# Mutating a minibinder against an EthD domain-containing protein

The target was an EthD domain-containing protein from Pleosporales. Its binding site posed a problem of mixed chemistry: a helical stretch rich in glycine and alanine, with little side chain to grip, lay beside larger hydrophobic residues, charged groups and a strand offering backbone hydrogen bonds. An 82-residue helical minibinder had to match these surfaces at once.

Target sequence: MSGAQILVLYPRKDGATFNKDYYLATHMPLVKKHWEKHGLSSYKVSELNADGPYTFVVVMQFESYEGFGAAGADPGTKEIMDDVANFSSEAPVLLHGGVIGSG

Starting binder sequence: ESIKEKLLRRLKKYAKFFGFSEEEVEDLVEKYLELVEEYGDYEDEKALKKAARELMAEQGETFTFFIGLIARVAIEIAEEEQ

A model of the two together, with the target as the first chain:
Amino acid sequence: MSGAQILVLYPRKDGATFNKDYYLATHMPLVKKHWEKHGLSSYKVSELNADGPYTFVVVMQFESYEGFGAAGADPGTKEIMDDVANFSSEAPVLLHGGVIGSG
Amino acid sequence: ESIKEKLLRRLKKYAKFFGFSEEEVEDLVEKYLELVEEYGDYEDEKALKKAARELMAEQGETFTFFIGLIARVAIEIAEEEQ
Repeated sequence: MSGAQILVLYPRKDGATFNKDYYLATHMPLVKKHWEKHGLSSYKVSELNADGPYTFVVVMQFESYEGFGAAGADPGTKEIMDDVANFSSEAPVLLHGGVIGSG
Repeated sequence: ESIKEKLLRRLKKYAKFFGFSEEEVEDLVEKYLELVEEYGDYEDEKALKKAARELMAEQGETFTFFIGLIARVAIEIAEEEQ
């Protein structure tokens, strides 16, 4: 099974807020706590260029799409999703795709 | 309140993360519950999990995570009502 790459993008809008200290210190550790057992193998968070439509992105690697699906069913997943209100005024956009190459 | 209505109410805020319309969420929930009834009933955790795996196979990767979430919420509803 090929891996899955997940992007969670936070929209740039007038008046939107994003607490990056909370995201890094609290939210992402919470994500790792619940999803590592489902094959979440790594994540990277970036603050994006100011002239684009998004402010922050996390790129997550799952070992498989089956693991990504199982993460959706995890008992902690609602906690993860509900936690968004603690650091972001905006609902994120979630994109995902199969990994078709790497270097 | 029916199991369908309970699921739709609880899933509404999460569907926004994926950009799914209310119609798309309702369609998935309806298909999910049809599979649950085929495999058991909505109080049967094995049926709830099996329906999710089958629906994931039918719908492809676009809905995989969200179908997992549907199953999680369904399991929680079943646990609360026991």

All structures and changes in binding described here were computed, not measured.

In the starting model, binder helix 1 placed Tyr14, Phe17 and Phe18 around target Met81. Binder helix 4 ran along the small residues, with its Phe65 reaching target Trp35 and Phe68. Each design was made from, and compared with, the best so far, called the baseline. All mutations were in the binder.

## Glu61Asp + Gly68Arg + Glu76Asp

The prediction for Glu61Asp + Gly68Arg + Glu76Asp was that binding went down. The shorter Asp61, in a loop, only grazed target Tyr65, while Asp76 kept its salt bridge to target Lys78 but lost the packing. Arg68 lay across target Gly69, Ala70, Gly72 and Ala73, a surface the glycine had hardly touched. Elsewhere, hydrogen bonds to target His96 and Gly72 disappeared, as did the contact of binder Met56 with target Gly69. The arginine may have wedged the helices apart, though it was not tested alone.

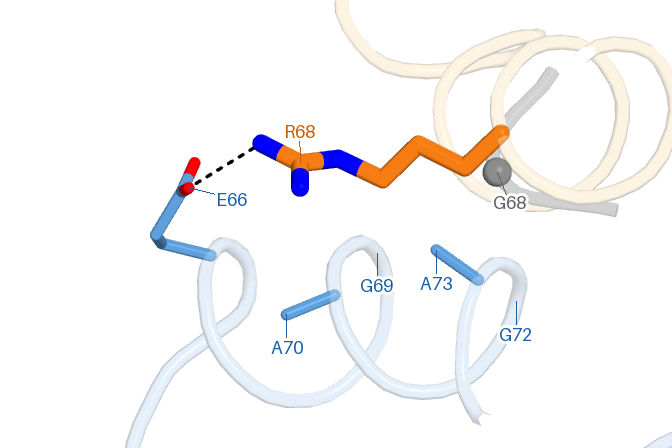
Gly68Arg beside target Gly69, Ala70, Gly72 and Ala73, with the old side chain gray, the new one orange and target residues blue. Dashes in these pictures mark polar contacts in a single prediction; the text counts only contacts that most of the models share.

## Tyr14Asp + Thr62Ile + Phe65Leu

Tyr14Asp + Thr62Ile + Phe65Leu, applied to the starting binder, yielded a far looser predicted binder. It could not be placed reliably, so only the old contacts were informative. Tyr14 had rested against target Lys78, Met81 and Asp82, hydrogen bonding to the last, and Thr62 had made a backbone hydrogen bond to target His96. Phe65 had sat among target Trp35, Phe68, Ala71, Gly72 and Thr77. Removing two aromatic rings plausibly cost much of the buried surface.

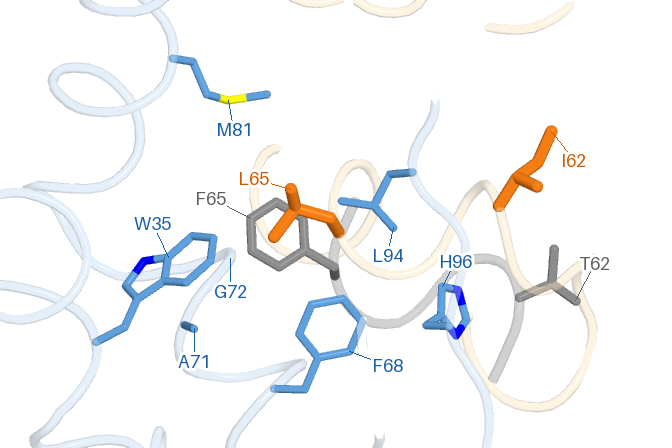
Phe65Leu and Thr62Ile with target Trp35, Phe68, Met81, Leu94 and His96.

## Lys13Asn + Phe65Val + Arg72Lys

The binder bearing Lys13Asn + Phe65Val + Arg72Lys fell far short of the baseline in predicted binding. No dependable complex emerged. Lys13 had formed a salt bridge with target Asp82, and Arg72 had lain along target Ala73, Asp74 and Pro75, hydrogen bonding to the Ala73 backbone. Asparagine lacks the charge, valine the ring's reach and lysine the flat guanidinium group, so any of them could have contributed.

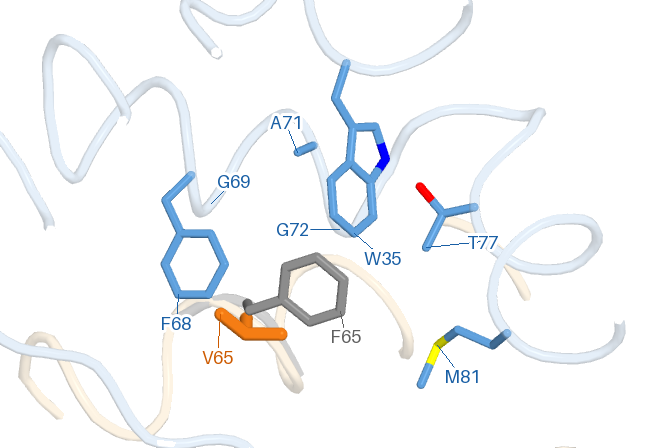
Phe65Val, laid onto the earlier design's pose, among target Trp35, Phe68, Thr77 and Met81.

## Glu76Asn

If Glu76Asn was made, the binder was expected to bind about equally well. This helix 4 position gave up its salt bridge and packing with target Lys78, and binder Tyr14 also lost touch with that lysine. Exposed ion pairs often gain little over their interactions with water, which may be why this one was dispensable. The mutation was not kept.

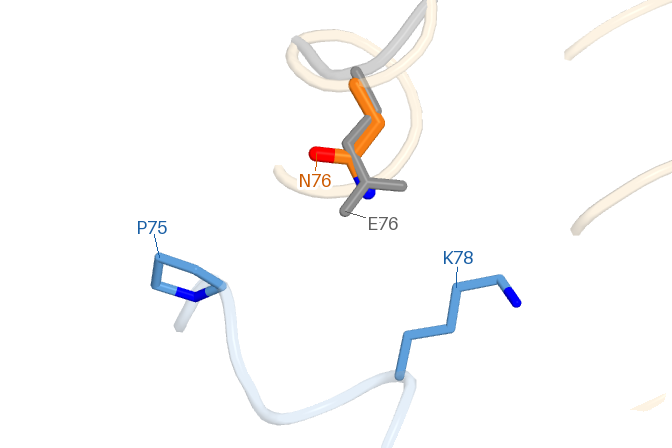
Glu76Asn near target Pro75 and Lys78.

## Lys16Leu + Phe18Leu + Arg72Ala

In the model, the Lys16Leu + Phe18Leu + Arg72Ala variant looked like a far worse binder than the baseline. Position 16 lost only a glancing contact with target Pro92, and Leu18 still met target Met81 and Leu94. Binder Ala72 touched target Ala73 but lost the hydrogen bond and the reach to Asp74 and Pro75. The backbone bond from binder Phe17 to target Leu94 also went, along with the packing of binder Glu76 against target Lys78. Truncating the arginine was a plausible cause, but was not isolated.

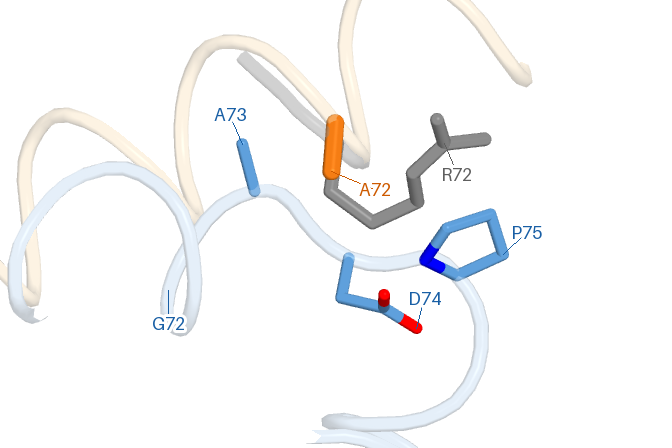
Arg72Ala alongside target Gly72, Ala73, Asp74 and Pro75.

## Thr64Lys

Carrying Thr64Lys, the binder was predicted to bind worse than the baseline. Thr64, on helix 4, had rested on target Gly69. Lysine scarcely reached it, and binder Met56 lost its contact there too. A glycine leaves a flat patch on a helix, which a flexible chain with a water-seeking charge probably covered poorly.

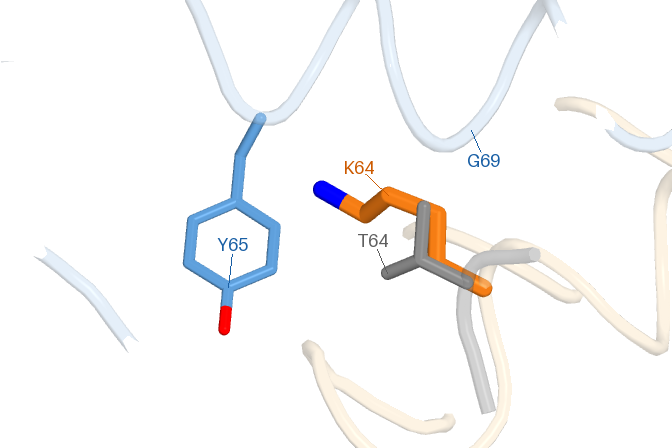
Thr64Lys opposite target Tyr65 and Gly69.

## Thr64Ile

For Thr64Ile, the computed call was that binding rose sharply. Isoleucine kept the contact with target Gly69 and added packing against target Tyr65. It is branched like threonine but larger and wholly nonpolar, so it likely preserved the fit over the glycine while burying more of the neighbouring ring. This design became the baseline.

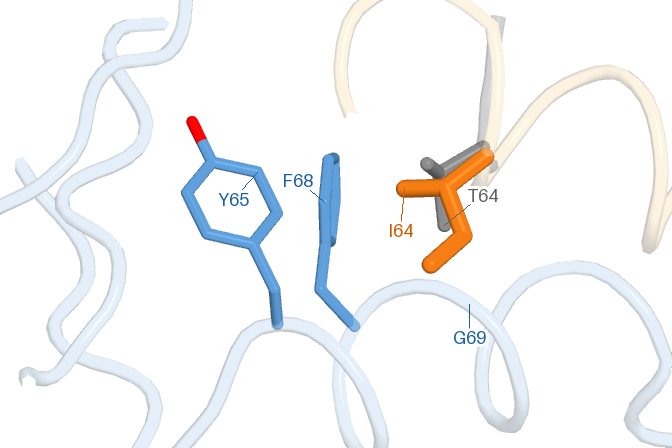
Thr64Ile opposite target Tyr65, Phe68 and Gly69.

## Tyr14Phe + Phe65Trp + Arg72Lys

Applied to the new baseline, Tyr14Phe + Phe65Trp + Arg72Lys yielded far looser predicted binding. Although each change was conservative, the binder had no trustworthy placement. Phe14 lacked the hydroxyl for hydrogen bonding to target Asp82, and Lys72 lacked the guanidinium suited to the target Ala73 backbone. Tryptophan may have overfilled the space by target Trp35, Phe68 and Met81. These effects could not be separated.

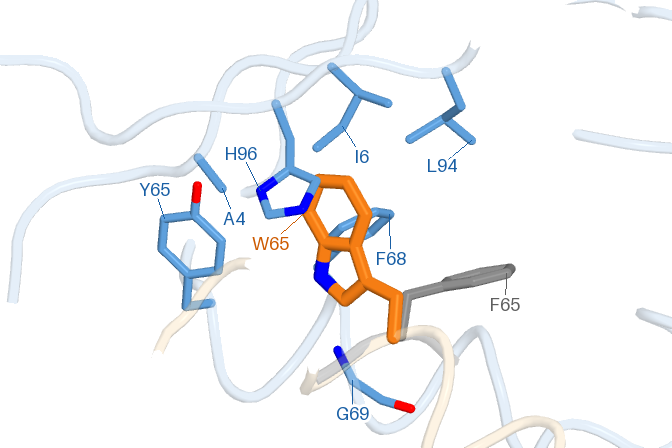
Phe65Trp, laid onto the earlier design's pose, with target Tyr65, Phe68, Leu94 and His96.

## Glu61Trp + Gly68Asn + Leu69Thr

The binder bearing Glu61Trp + Gly68Asn + Leu69Thr was predicted to underperform the baseline by a wide margin. Its bound arrangement was uncertain. Previously, binder Glu61 had leaned on target Tyr65, and Leu69 had touched target Met81 and shared a backbone hydrogen bond with target Gly72. Threonine offered less nonpolar surface, while a side chain at binder position 68 may again have obstructed close approach.

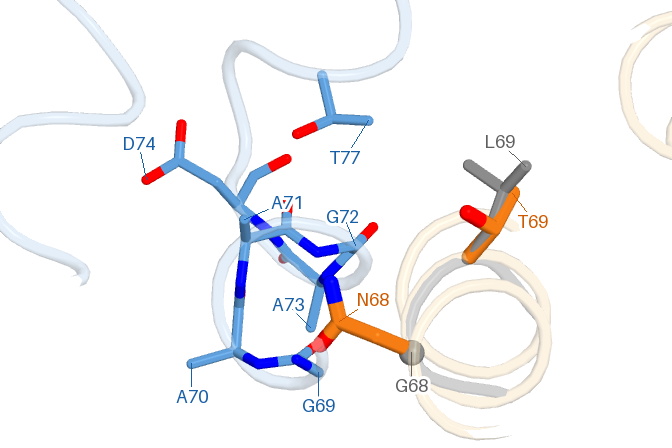
Gly68Asn and Leu69Thr, laid onto the earlier design's pose, along target Gly69 through Asp74 and Thr77.

## Thr62Glu

With Thr62Glu made, the binder was expected to hold the target about as well as before. The loop's hydrogen bond to target His96 persisted. Because it came from the backbone, the side chain probably mattered little to it. Thr62 was retained.

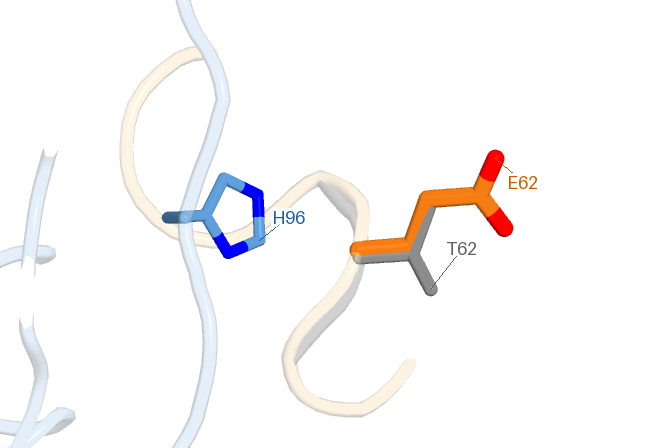
Thr62Glu beside target His96.

## Phe17Trp + Glu61Asn + Ala71Leu

The Phe17Trp + Glu61Asn + Ala71Leu variant looked, by prediction, like a better binder than the baseline. Trp17 kept the packing against target Met81, Val84 and Pro92 and the backbone bond to Leu94, but no longer met Ala91. Asn61 touched target Tyr65 as glutamate had. On helix 4, Leu71 reached target Ala73, where the binder's alanine had made no lasting contact. That added nonpolar cover or the broader indole ring could explain the gain, but no mutation was tested separately. All three joined Ile64 in the baseline.

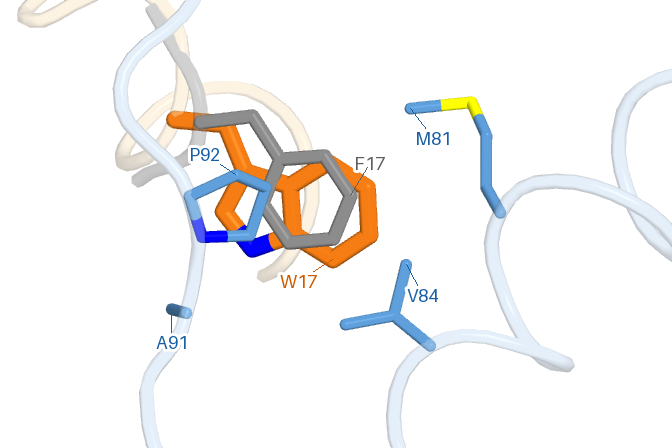
Phe17Trp with target Met81, Val84, Ala91 and Pro92.

## Phe18Lys + Phe65Val + Arg72Met

Carrying Phe18Lys + Phe65Val + Arg72Met, the binder was computed to bind far worse than the baseline. The modelling settled on no convincing complex. Lysine put a charge where Phe18 had met target Leu94, and methionine could not replace the arginine's hydrogen bond to target Ala73. Valine probably left the hollow beside target Trp35 and Phe68 underfilled, though its share of the loss was unknown.

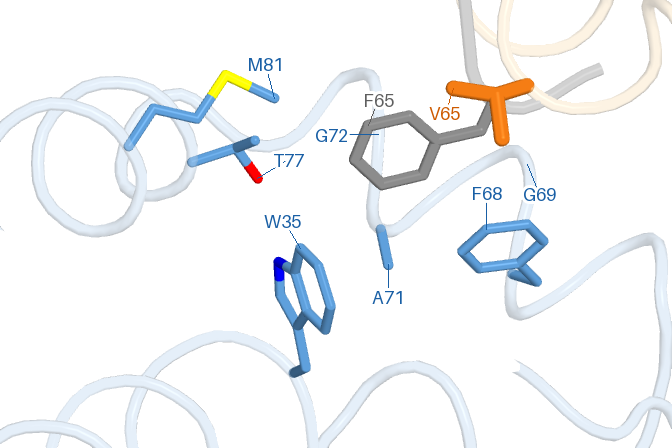
Phe65Val with target Trp35, Phe68, Thr77 and Met81.

## Ala15Gly

The call for Ala15Gly was that predicted binding stayed flat. Neither residue at this helix 1 position engaged the target consistently. Glycine can destabilize a helix, but no such cost showed in the result. The baseline stood.

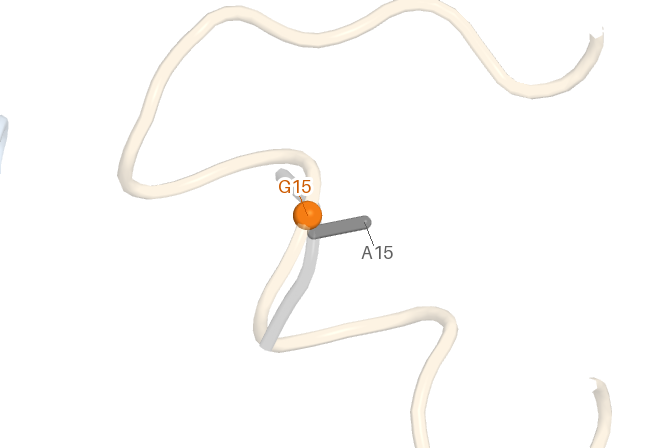
Ala15Gly, with no target residue close enough to draw.

## Phe18Met

Phe18Met, applied to the baseline, yielded a binder modelled as roughly equivalent. Methionine covered target Leu94 as phenylalanine had, and binder Arg72 regained a contact with target Asp74. Nonpolar bulk without a ring appeared sufficient here. Phe18 stayed.

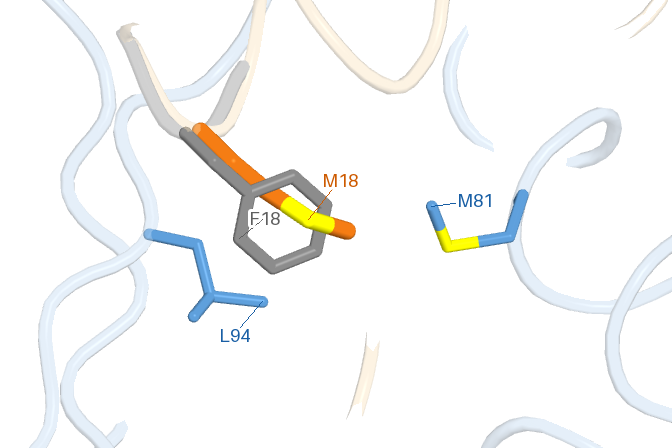
Phe18Met beside target Met81 and Leu94.

## Glu34Ala

The binder bearing Glu34Ala performed like the baseline in the prediction. Position 34, on helix 2, had no stable contact with the target before or after, so its charge presumably contributed little to binding. The mutation was not carried forward.

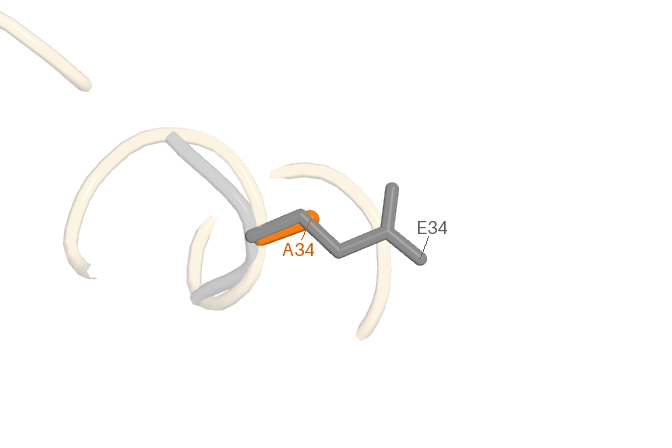
Glu34Ala, with no target residue near enough to appear.

## Phe18Met + Glu24Thr + Thr62Glu

If Phe18Met + Glu24Thr + Thr62Glu were made together, binding was expected to be about the same. Met18 still met target Leu94, Glu62 kept the backbone bond to target His96, and position 24 on helix 2 remained outside the interface. Binder Arg72 picked up target Asp74, while binder Leu69 lost its contacts with target Gly72 and Met81. These shifts were either minor or offsetting, and the baseline was unchanged.

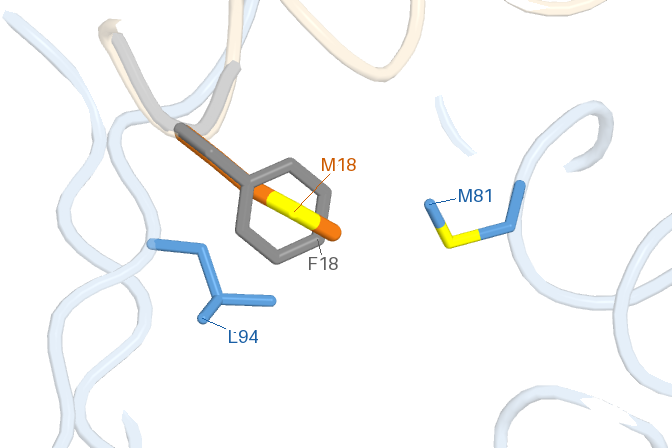
Phe18Met in the combined variant, with target Met81 and Leu94.

## Phe18Asp + Asn61Arg + Ile64Thr

As modelled, the Phe18Asp + Asn61Arg + Ile64Thr variant looked like a worse binder than the baseline. Asp18 only brushed target Leu94, a poor partner for a carboxylate, while Arg61 kept the contact with target Tyr65. Thr64 touched that tyrosine but not target Gly69, and binder Leu69 lost its backbone bond to target Gly72. The decline agreed with the earlier preference for isoleucine at position 64, although the other mutations may have contributed.

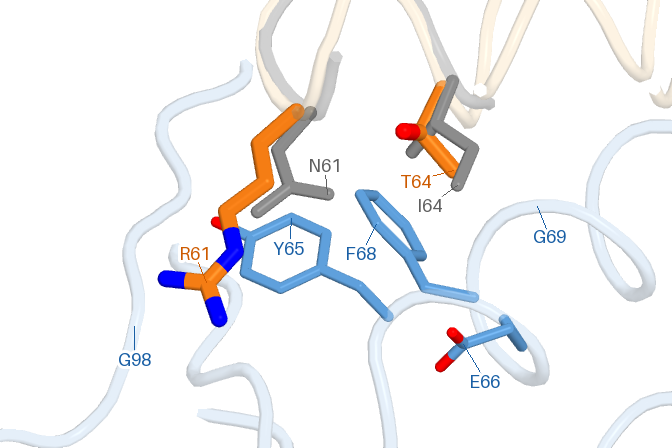
Ile64Thr and Asn61Arg near target Tyr65, Glu66, Phe68 and Gly69.

## Phe17Trp + Glu61Asn + Thr64Ile + Ala71Leu

The best design overall carried Phe17Trp + Glu61Asn + Thr64Ile + Ala71Leu. It was predicted to bind far better than the starting binder, with a confidently modelled interface.

Final binder sequence: ESIKEKLLRRLKKYAKWFGFSEEEVEDLVEKYLELVEEYGDYEDEKALKKAARELMAEQGNTFIFFIGLILRVAIEIAEEEQ

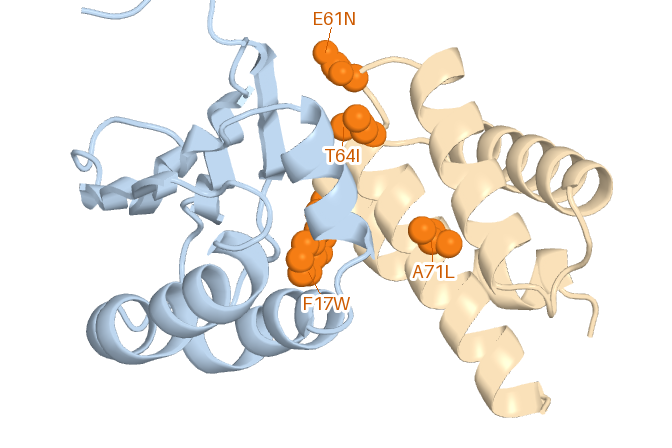
The whole final complex, with the target pale blue, the binder pale orange and side chains that differ from the start as orange spheres.

## What the target asks of a binder

The predictions favored close nonpolar cover of the target's glycine- and alanine-rich helix. The clearest evidence was at binder position 64, where isoleucine spanned target Tyr65 and Gly69 and did far better than threonine, while lysine did worse. Trp17, Asn61 and Leu71 were favored as a group, placing a large ring by target Met81, Val84 and Pro92 and a leucine over target Ala73.

They also favored keeping binder Phe65 against target Trp35 and Phe68, Arg72 at the target Ala73 backbone, and Tyr14 at target Asp82. Every design that altered one of these fared far worse, though always with other mutations present. Glycine at binder position 68 was supported by similarly indirect evidence.

Binder position 18 accepted methionine, 62 accepted glutamate and 76 did without its salt bridge, while changes away from the interface brought no predicted gain. The predictions argued against lysine at 64 and, less directly, against charge at 18, added bulk at 68 and resizing the side chain at 65.